Scientist: What surface does this antibody Fv cover on its target, large ribosomal subunit protein bL33m?

The target sequence: MYKGKMAKGKGKSMLVRLVSAAGTGYFYTMRRNRARPDKLVLMKHDPIVNKHVLFVETKVKKGASSR

The starting design: VH: EVQLVQSGAEVKKPGESLKISCKGSGYNFTSSAMGWVRQMPGKGLEWMGLIFPKDSKTEYSPSFQGQVTISADKSITTAYLQWSSLKASDTAMYYCARGFGVGGSKDASWGQGTLVTVSS VL: DIVMTQTPLSSPVTLGQPASISCRSSQSLVNVLGRSFLSWLQQRPGQPPRLLIYEVSKRASGVPDRFSGSGAGTDFTLKISRVEAEDVGVYYCMQHTEAPYTFGGGTKVEIK

Modelled complex:
Amino acid sequence: MYKGKMAKGKGKSMLVRLVSAAGTGYFYTMRRNRARPDKLVLMKHDPIVNKHVLFVETKVKKGASSR
Amino acid sequence: EVQLVQSGAEVKKPGESLKISCKGSGYNFTSSAMGWVRQMPGKGLEWMGLIFPKDSKTEYSPSFQGQVTISADKSITTAYLQWSSLKASDTAMYYCARGFGVGGSKDASWGQGTLVTVSS
Amino acid sequence: DIVMTQTPLSSPVTLGQPASISCRSSQSLVNVLGRSFLSWLQQRPGQPPRLLIYEVSKRASGVPDRFSGSGAGTDFTLKISRVEAEDVGVYYCMQHTEAPYTFGGGTKVEIK
Repeated sequence: MYKGKMAKGKGKSMLVRLVSAAGTGYFYTMRRNRARPDKLVLMKHDPIVNKHVLFVETKVKKGASSR
Repeated sequence: EVQLVQSGAEVKKPGESLKISCKGSGYNFTSSAMGWVRQMPGKGLEWMGLIFPKDSKTEYSPSFQGQVTISADKSITTAYLQWSSLKASDTAMYYCARGFGVGGSKDASWGQGTLVTVSS
Repeated sequence: DIVMTQTPLSSPVTLGQPASISCRSSQSLVNVLGRSFLSWLQQRPGQPPRLLIYEVSKRASGVPDRFSGSGAGTDFTLKISRVEAEDVGVYYCMQHTEAPYTFGGGTKVEIK
């Protein structure tokens, strides 16, 4: 085991984006457990279409953290 | 009737700052994404990014991340595109677009364009 | 990034004859719901872009039925059944399935 993989506090959770499957580009940023094998797929409100739709986890681009 | 009215043409020198505007009317500005698209002289269209005015969330194309700032003021239903230091390569037509931030949805609308010329 | 490739670059057409424009994406535009966010835009000389077709095949409001879109996956087509003088301009395909949103290089339609 390498030291980097033992970084317990650092690698516990990760930031991901959930992007609307309605094609609106609307997104949520949330943390998920890094150890979970599956990408998140959640029903969430999309204010652009004013409906609950599927949101699908996508990669967060390097340096793309938005407030 | 939906209208997107952009600020007038600009002639600037390299190193100057600039903020151009896009005022939306005839729809719910707060619940719609607004995008910005660049068209360099004689060239095609490039998506720059978008804003969701409701909560000020933004998405930038990697090509424009750190090069411009997209913002909005809900109280006057206006979106903005801003440079802190213009370059000659910023010479282009700039469009705002409603319709999932890129003018691509059922109810898309485009502004008339703002020509920005940057030369020494 | 999804690259959108349009052909032809230029399409001179006799008035009243059909025109066909191809757009190919570097990866499938089908999302988890089976939807593809592929649009076609028209830009007449000196004007801003205008939406013609959204979601592959749906005509935008006020767009004549001589414009039609088709395709699936990575291959898409815009057809103009009978070109009219007001159809002169540059046509772009565009995807918004995945950011960054990307455009084809454009196809110039002109009357010969």

Colleague: It covers a loop of small residues, target Ala21 to Gly25, the aromatic Tyr26 and Phe27 that follow, and the nearby hydrophobic Ile48, Leu54 and Val56. All structures and binding effects here are computed, not measured. Binder residues carry VH or VL, numbered sequentially along each chain. Each design is built on and compared with the best so far, the reference.

Scientist: Is the design with VH Ala33 to Leu and VL Asn31 to Ser worse at binding than the starting reference?

Colleague: Yes, it is predicted to be far worse. In the reference, VH Ala33 grazes target Ile48, and VL Asn31 hydrogen-bonds to the backbone of target Ala21. The new design has no reliable placement. Leucine may crowd the interface, or serine may fall short of the backbone, but the effects cannot be separated.

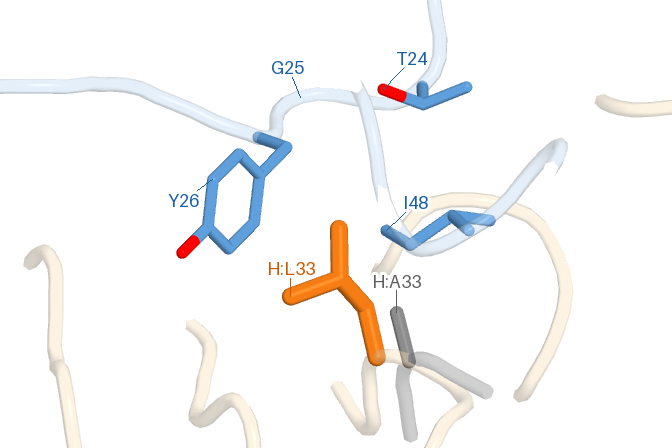
VH Ala33 to Leu near target Thr24, Gly25, Tyr26 and Ile48, with the old side chain gray, the new one orange and the target blue. Only one of the repeated predictions is pictured each time, with dashes for its possible hydrogen bonds; the text follows the consensus of the predictions, so the two can differ.

Scientist: Do VH Ser31 to Tyr and VH Thr58 to Tyr undermine what the reference does well?

Colleague: No, they are predicted to build on it, and both carry forward. Where serine only brushes target Pro47 and Ile48, VH Tyr31 rests against Pro47, a favorable pairing of aromatic ring and proline. VH Tyr58 trades threonine's glancing contacts for packing and a backbone-to-backbone hydrogen bond with target Ser65. VH Lys54 also comes to lie against target Pro47.

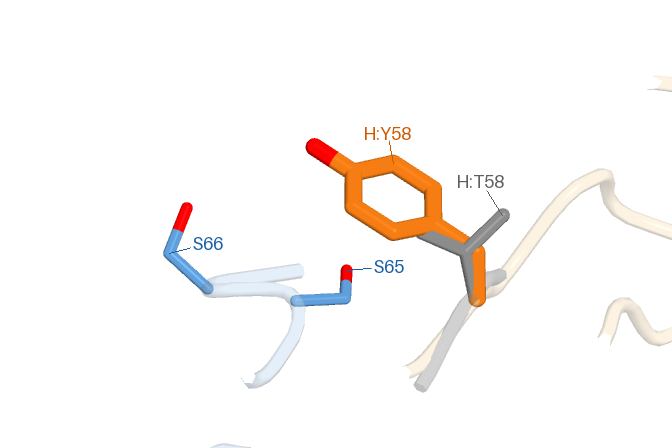
VH Thr58 to Tyr beside target Ser65 and Ser66.

Scientist: Does VH Asp55 to Val with VL Glu98 to Asp help or hurt?

Colleague: It hurts predicted binding badly. VH Asp55 lies against target Tyr26 and hydrogen-bonds to it, which a valine side chain cannot do. VL Glu98 has no lasting target contact, so valine is the likelier cause, though no dependable bound structure emerges to confirm that.

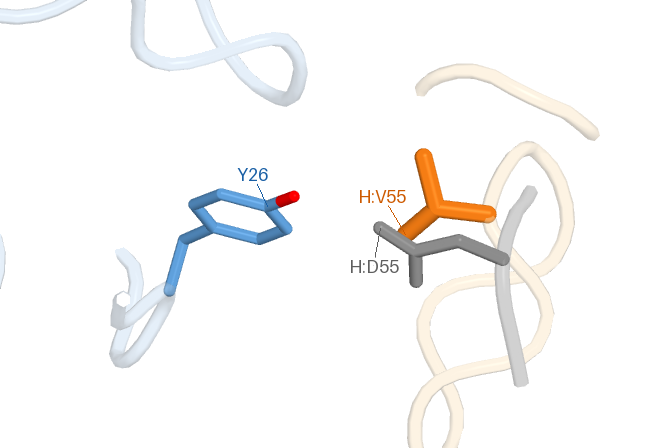
VH Asp55 to Val beside target Tyr26.

Scientist: Is the design with VH Phe100 to Arg a poorer binder than the reference?

Colleague: Yes, the prediction is worse. This CDR-H3 ring covers target Gly23, Thr24 and Ile48, while arginine keeps only Thr24. A flexible, charged side chain is probably a poor substitute for a flat face spanning the loop and the hydrophobic isoleucine.

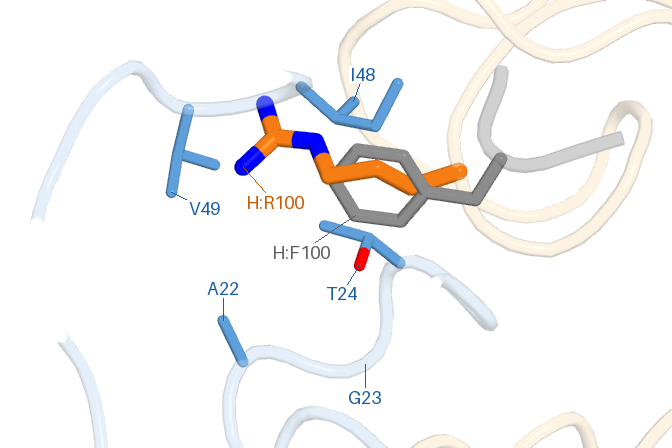
VH Phe100 to Arg near target Gly23, Thr24 and Ile48.

Scientist: Do VL Glu98 to Tyr and VL Pro100 to Asp undermine the reference?

Colleague: Yes, severely, according to the prediction. Little changes locally: VL position 98 still has no steady contact, and VL position 100 still skims target Lys61. However, VH Phe100 loses target Gly23, Thr24 and Ile48, while VH Phe52 picks up Thr24. Altering CDR-L3 may disturb the neighboring CDR-H3.

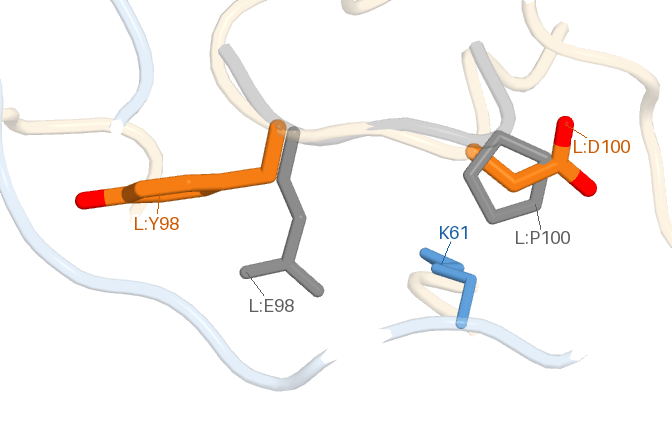
VL Pro100 to Asp and VL Glu98 to Tyr, with target Lys61.

Scientist: Does VH Tyr58 to Thr together with VH Phe100 to Arg help or hurt?

Colleague: It hurts greatly in the model. Threonine gives up the packing and hydrogen bond at target Ser65. Arginine hydrogen-bonds to the backbone of target Gly23 and Thr24 but misses Ile48, and VL Phe37 loses target Ala21. The new polar contacts apparently cannot repay those losses.

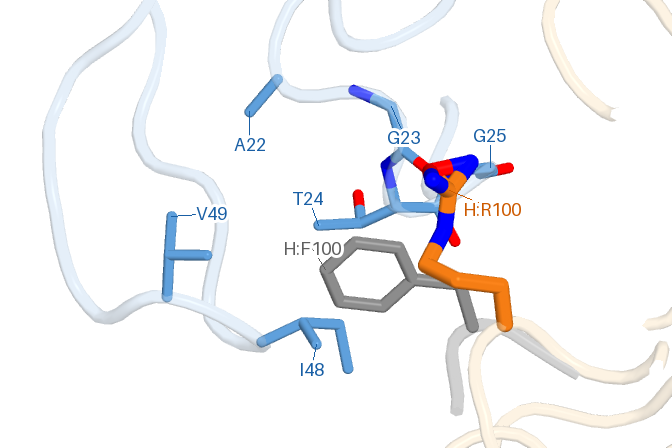
VH Phe100 to Arg near target Gly23, Thr24, Gly25 and Ile48.

Scientist: Is binding worse with VL Pro100 to Tyr?

Colleague: Yes, it is computed to be much worse. Tyrosine packs against target Lys61, which proline hardly reaches, and VH Val102 gains target Thr24. Yet VH Phe100 again loses its packing. Both designs replacing this proline share that loss, suggesting that its rigid ring helps hold the binding loops in place.

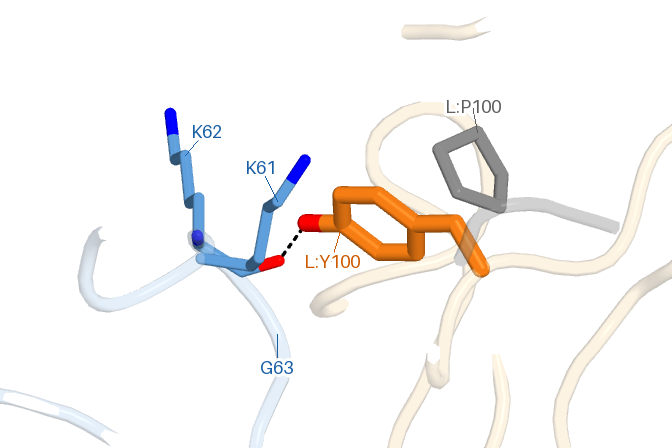
VL Pro100 to Tyr beside target Lys61, Lys62 and Gly63.

Scientist: Does VL Phe37 to Met undercut the reference?

Colleague: Yes, predicted binding drops sharply. This CDR-L1 phenylalanine lies across target Ala21, Ala22 and Gly23. Methionine lets go of Ala21, and a new contact between VH Gln65 and target Lys62 does not compensate. Such small target residues leave a shallow surface that probably suits a broad ring better than a thin chain.

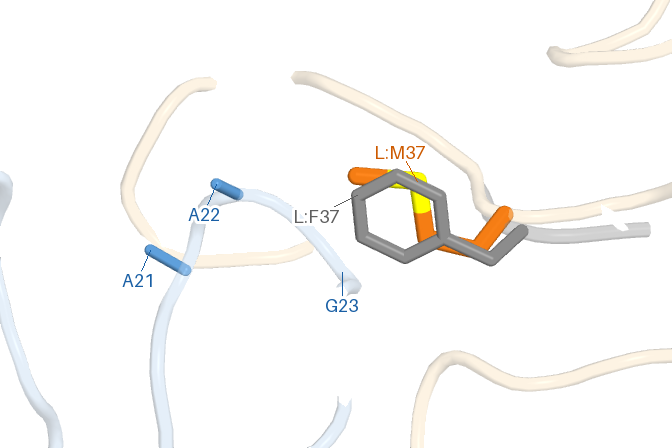
VL Phe37 to Met beside target Ala21, Ala22 and Gly23.

Scientist: Does VH Tyr58 to Thr alone help or hurt?

Colleague: It hurts predicted binding. Threonine only grazes target Arg17, Phe27 and Ser65, without tyrosine's packing or backbone hydrogen bond at Ser65. Because VH Tyr31 remains, this isolates a contribution from VH Tyr58, whose ring may help align the backbones.

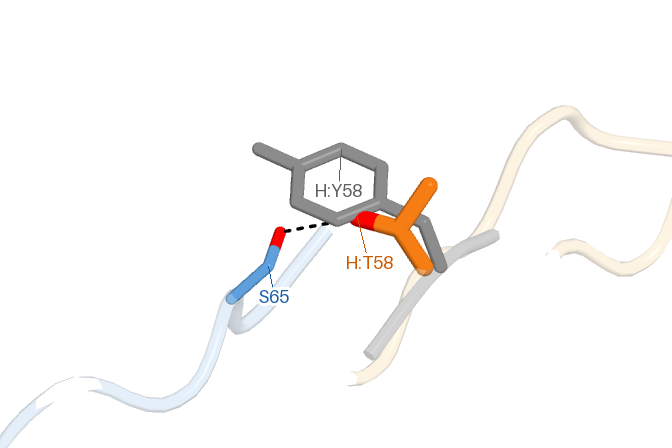
VH Tyr58 to Thr beside target Ser65.

Scientist: Is the design with VH Lys57 to Ala worse than the reference?

Colleague: Yes, it is expected to bind far worse. This CDR-H2 lysine lies along target Tyr26 and Phe27, hydrogen-bonding to the former and to the backbone of the latter. Alanine offers neither the long hydrocarbon stem nor the amino tip, which plausibly explains why no convincing complex emerges.

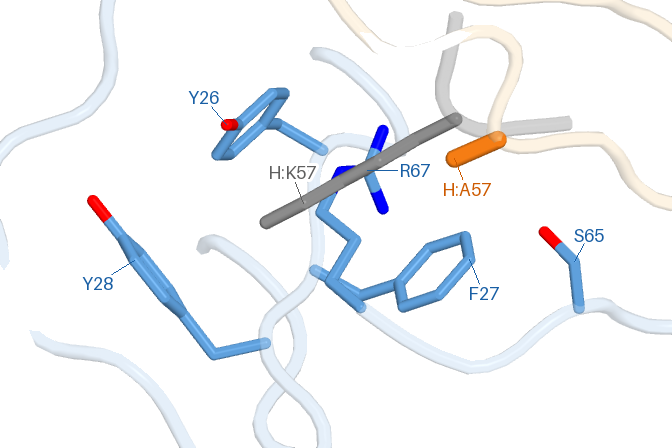
VH Lys57 to Ala near target Tyr26, Phe27 and Tyr28.

Scientist: Do VH Phe52 to Leu and VH Tyr58 to Thr undermine the existing fit?

Colleague: Yes, heavily, by prediction, and the bound arrangement becomes uncertain. In the reference, VH Phe52 nestles against target Gly25, Tyr26, Phe27 and Ile48, while VH Tyr58 holds target Ser65. Threonine alone costs less, so leucine probably adds damage by covering less of that largely nonpolar patch.

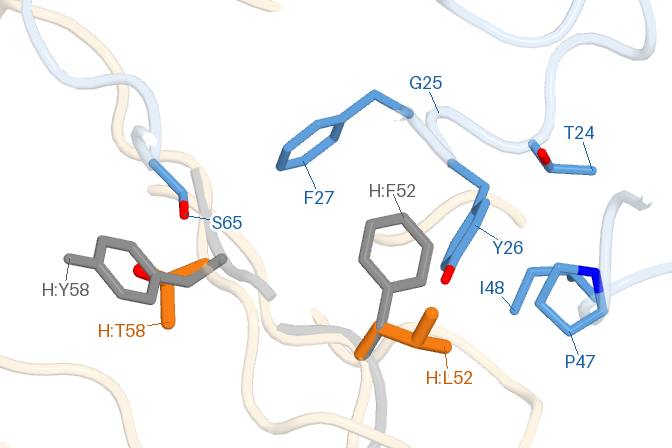
VH Phe52 to Leu and VH Tyr58 to Thr, overlaid on the reference pose, near target Gly25, Tyr26, Phe27, Ile48 and Ser65.

Scientist: Does VH Tyr31 to Glu with VH Lys57 to Val help or hurt?

Colleague: It hurts a great deal in the prediction. Glutamate only brushes target Pro47 and Ile48. Valine contacts target Phe27 and Arg67 but lacks lysine's hydrogen bonds and its hold on Tyr26. VH Phe52 also loses target Phe27, and VH Lys54 loses target Pro47. Either replacement could contribute.

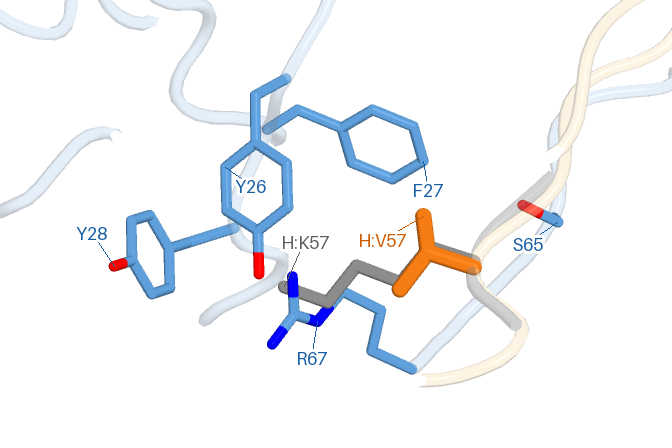
VH Lys57 to Val near target Tyr26, Phe27 and Arg67.

Scientist: Is binding worse with VH Asp55 to Glu and VH Phe100 to Arg?

Colleague: Yes, modelled binding is far worse. Glutamate preserves aspartate's contacts with target Tyr26, though VH Lys54 loses target Pro47. Arginine hydrogen-bonds to the backbone of target Gly23 and touches Thr24, but again misses Ile48. Arginine alone costs less, so the longer acid may add strain, which its contacts do not reveal.

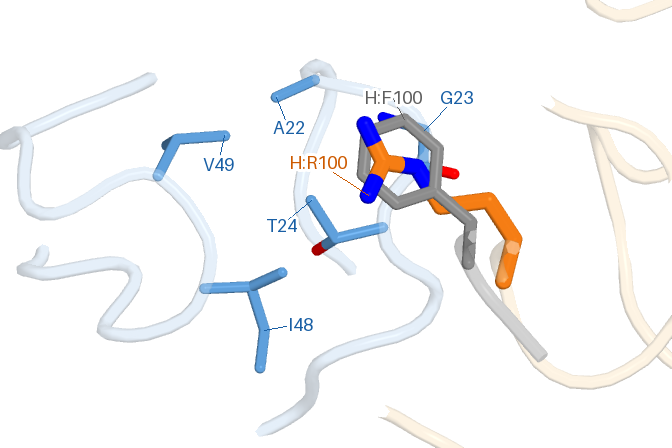
VH Phe100 to Arg among target Ala22, Gly23, Thr24, Ile48 and Val49.

Scientist: Does VL Ala99 to Lys undermine what the reference does well?

Colleague: No, it is predicted to build on it, and becomes the new reference. Alanine merely skims target Lys61, whereas lysine reaches target Gly25, packing there and hydrogen-bonding to its backbone. Glycine leaves its backbone accessible, which probably suits a long hydrogen-bond donor. VH Gln65 also gains target Ala64, and the improvement comes despite losing the salt bridge between VH Glu59 and target Arg17.

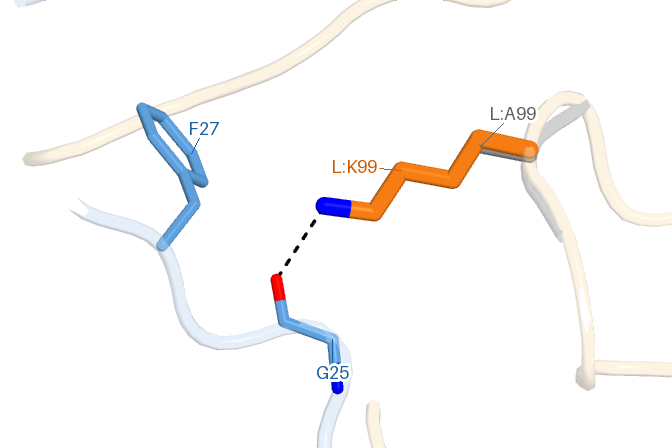
VL Ala99 to Lys beside target Gly25 and Phe27.

Scientist: Does VL Phe37 to Ile help or hurt?

Colleague: It hurts predicted binding severely. Isoleucine keeps none of the ring's contacts with target Ala21, Ala22 and Gly23. VL His96 also loses target Gly23 and VH Lys54 loses target Pro47, although VL Val32 gains target Leu54. As with methionine, being hydrophobic seems insufficient without the ring's shape.

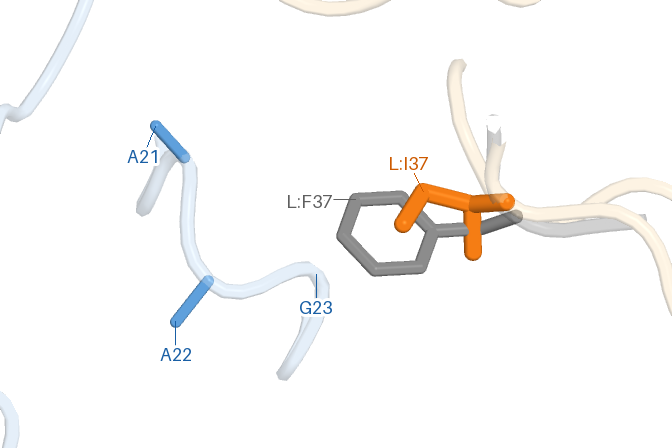
VL Phe37 to Ile beside target Ala21, Ala22 and Gly23.

Scientist: Which design comes out best overall?

Colleague: The one combining VH Ser31 to Tyr, VH Thr58 to Tyr and VL Ala99 to Lys. It is predicted to bind better than the start, with a confidently modelled interface. Here VH Tyr58 packs against target Ser65 and Ser66, with its backbone hydrogen bonding now at Ser66, and framework residues VH Tyr60 and Gln65 meet target Ala64.

Its sequence: VH: EVQLVQSGAEVKKPGESLKISCKGSGYNFTYSAMGWVRQMPGKGLEWMGLIFPKDSKYEYSPSFQGQVTISADKSITTAYLQWSSLKASDTAMYYCARGFGVGGSKDASWGQGTLVTVSS VL: DIVMTQTPLSSPVTLGQPASISCRSSQSLVNVLGRSFLSWLQQRPGQPPRLLIYEVSKRASGVPDRFSGSGAGTDFTLKISRVEAEDVGVYYCMQHTEKPYTFGGGTKVEIK

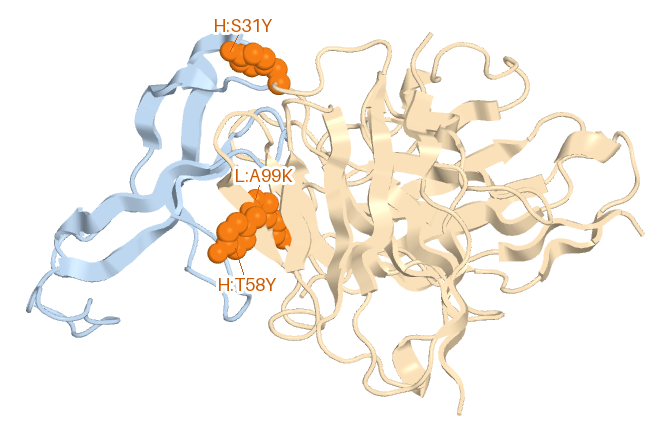
The whole final complex, with the target pale blue, the binder pale orange and the side chains that differ from the start as orange spheres.

Scientist: So what does this target want from a binder?

Colleague: The predictions favor aromatic rings over the target's small-residue loop and Ile48, supplied by VL Phe37, VH Phe100 and probably VH Phe52. They favor long lysines that both pack and reach backbone, at VH 57 for target Tyr26 and Phe27 and at VL 99 for target Gly25, plus tyrosine at VH 58 against the target's tail. VH Tyr31, VH Asp55, VL Asn31 and a small VH residue 33 look worth keeping, though that evidence comes from paired replacements.

They disfavor trading those rings for aliphatic or charged side chains, shortening VH Lys57, and replacing VL Pro100, which seems to support the interface while hardly touching the target. New contacts tend to pay off in these predictions only when the central aromatic packing survives.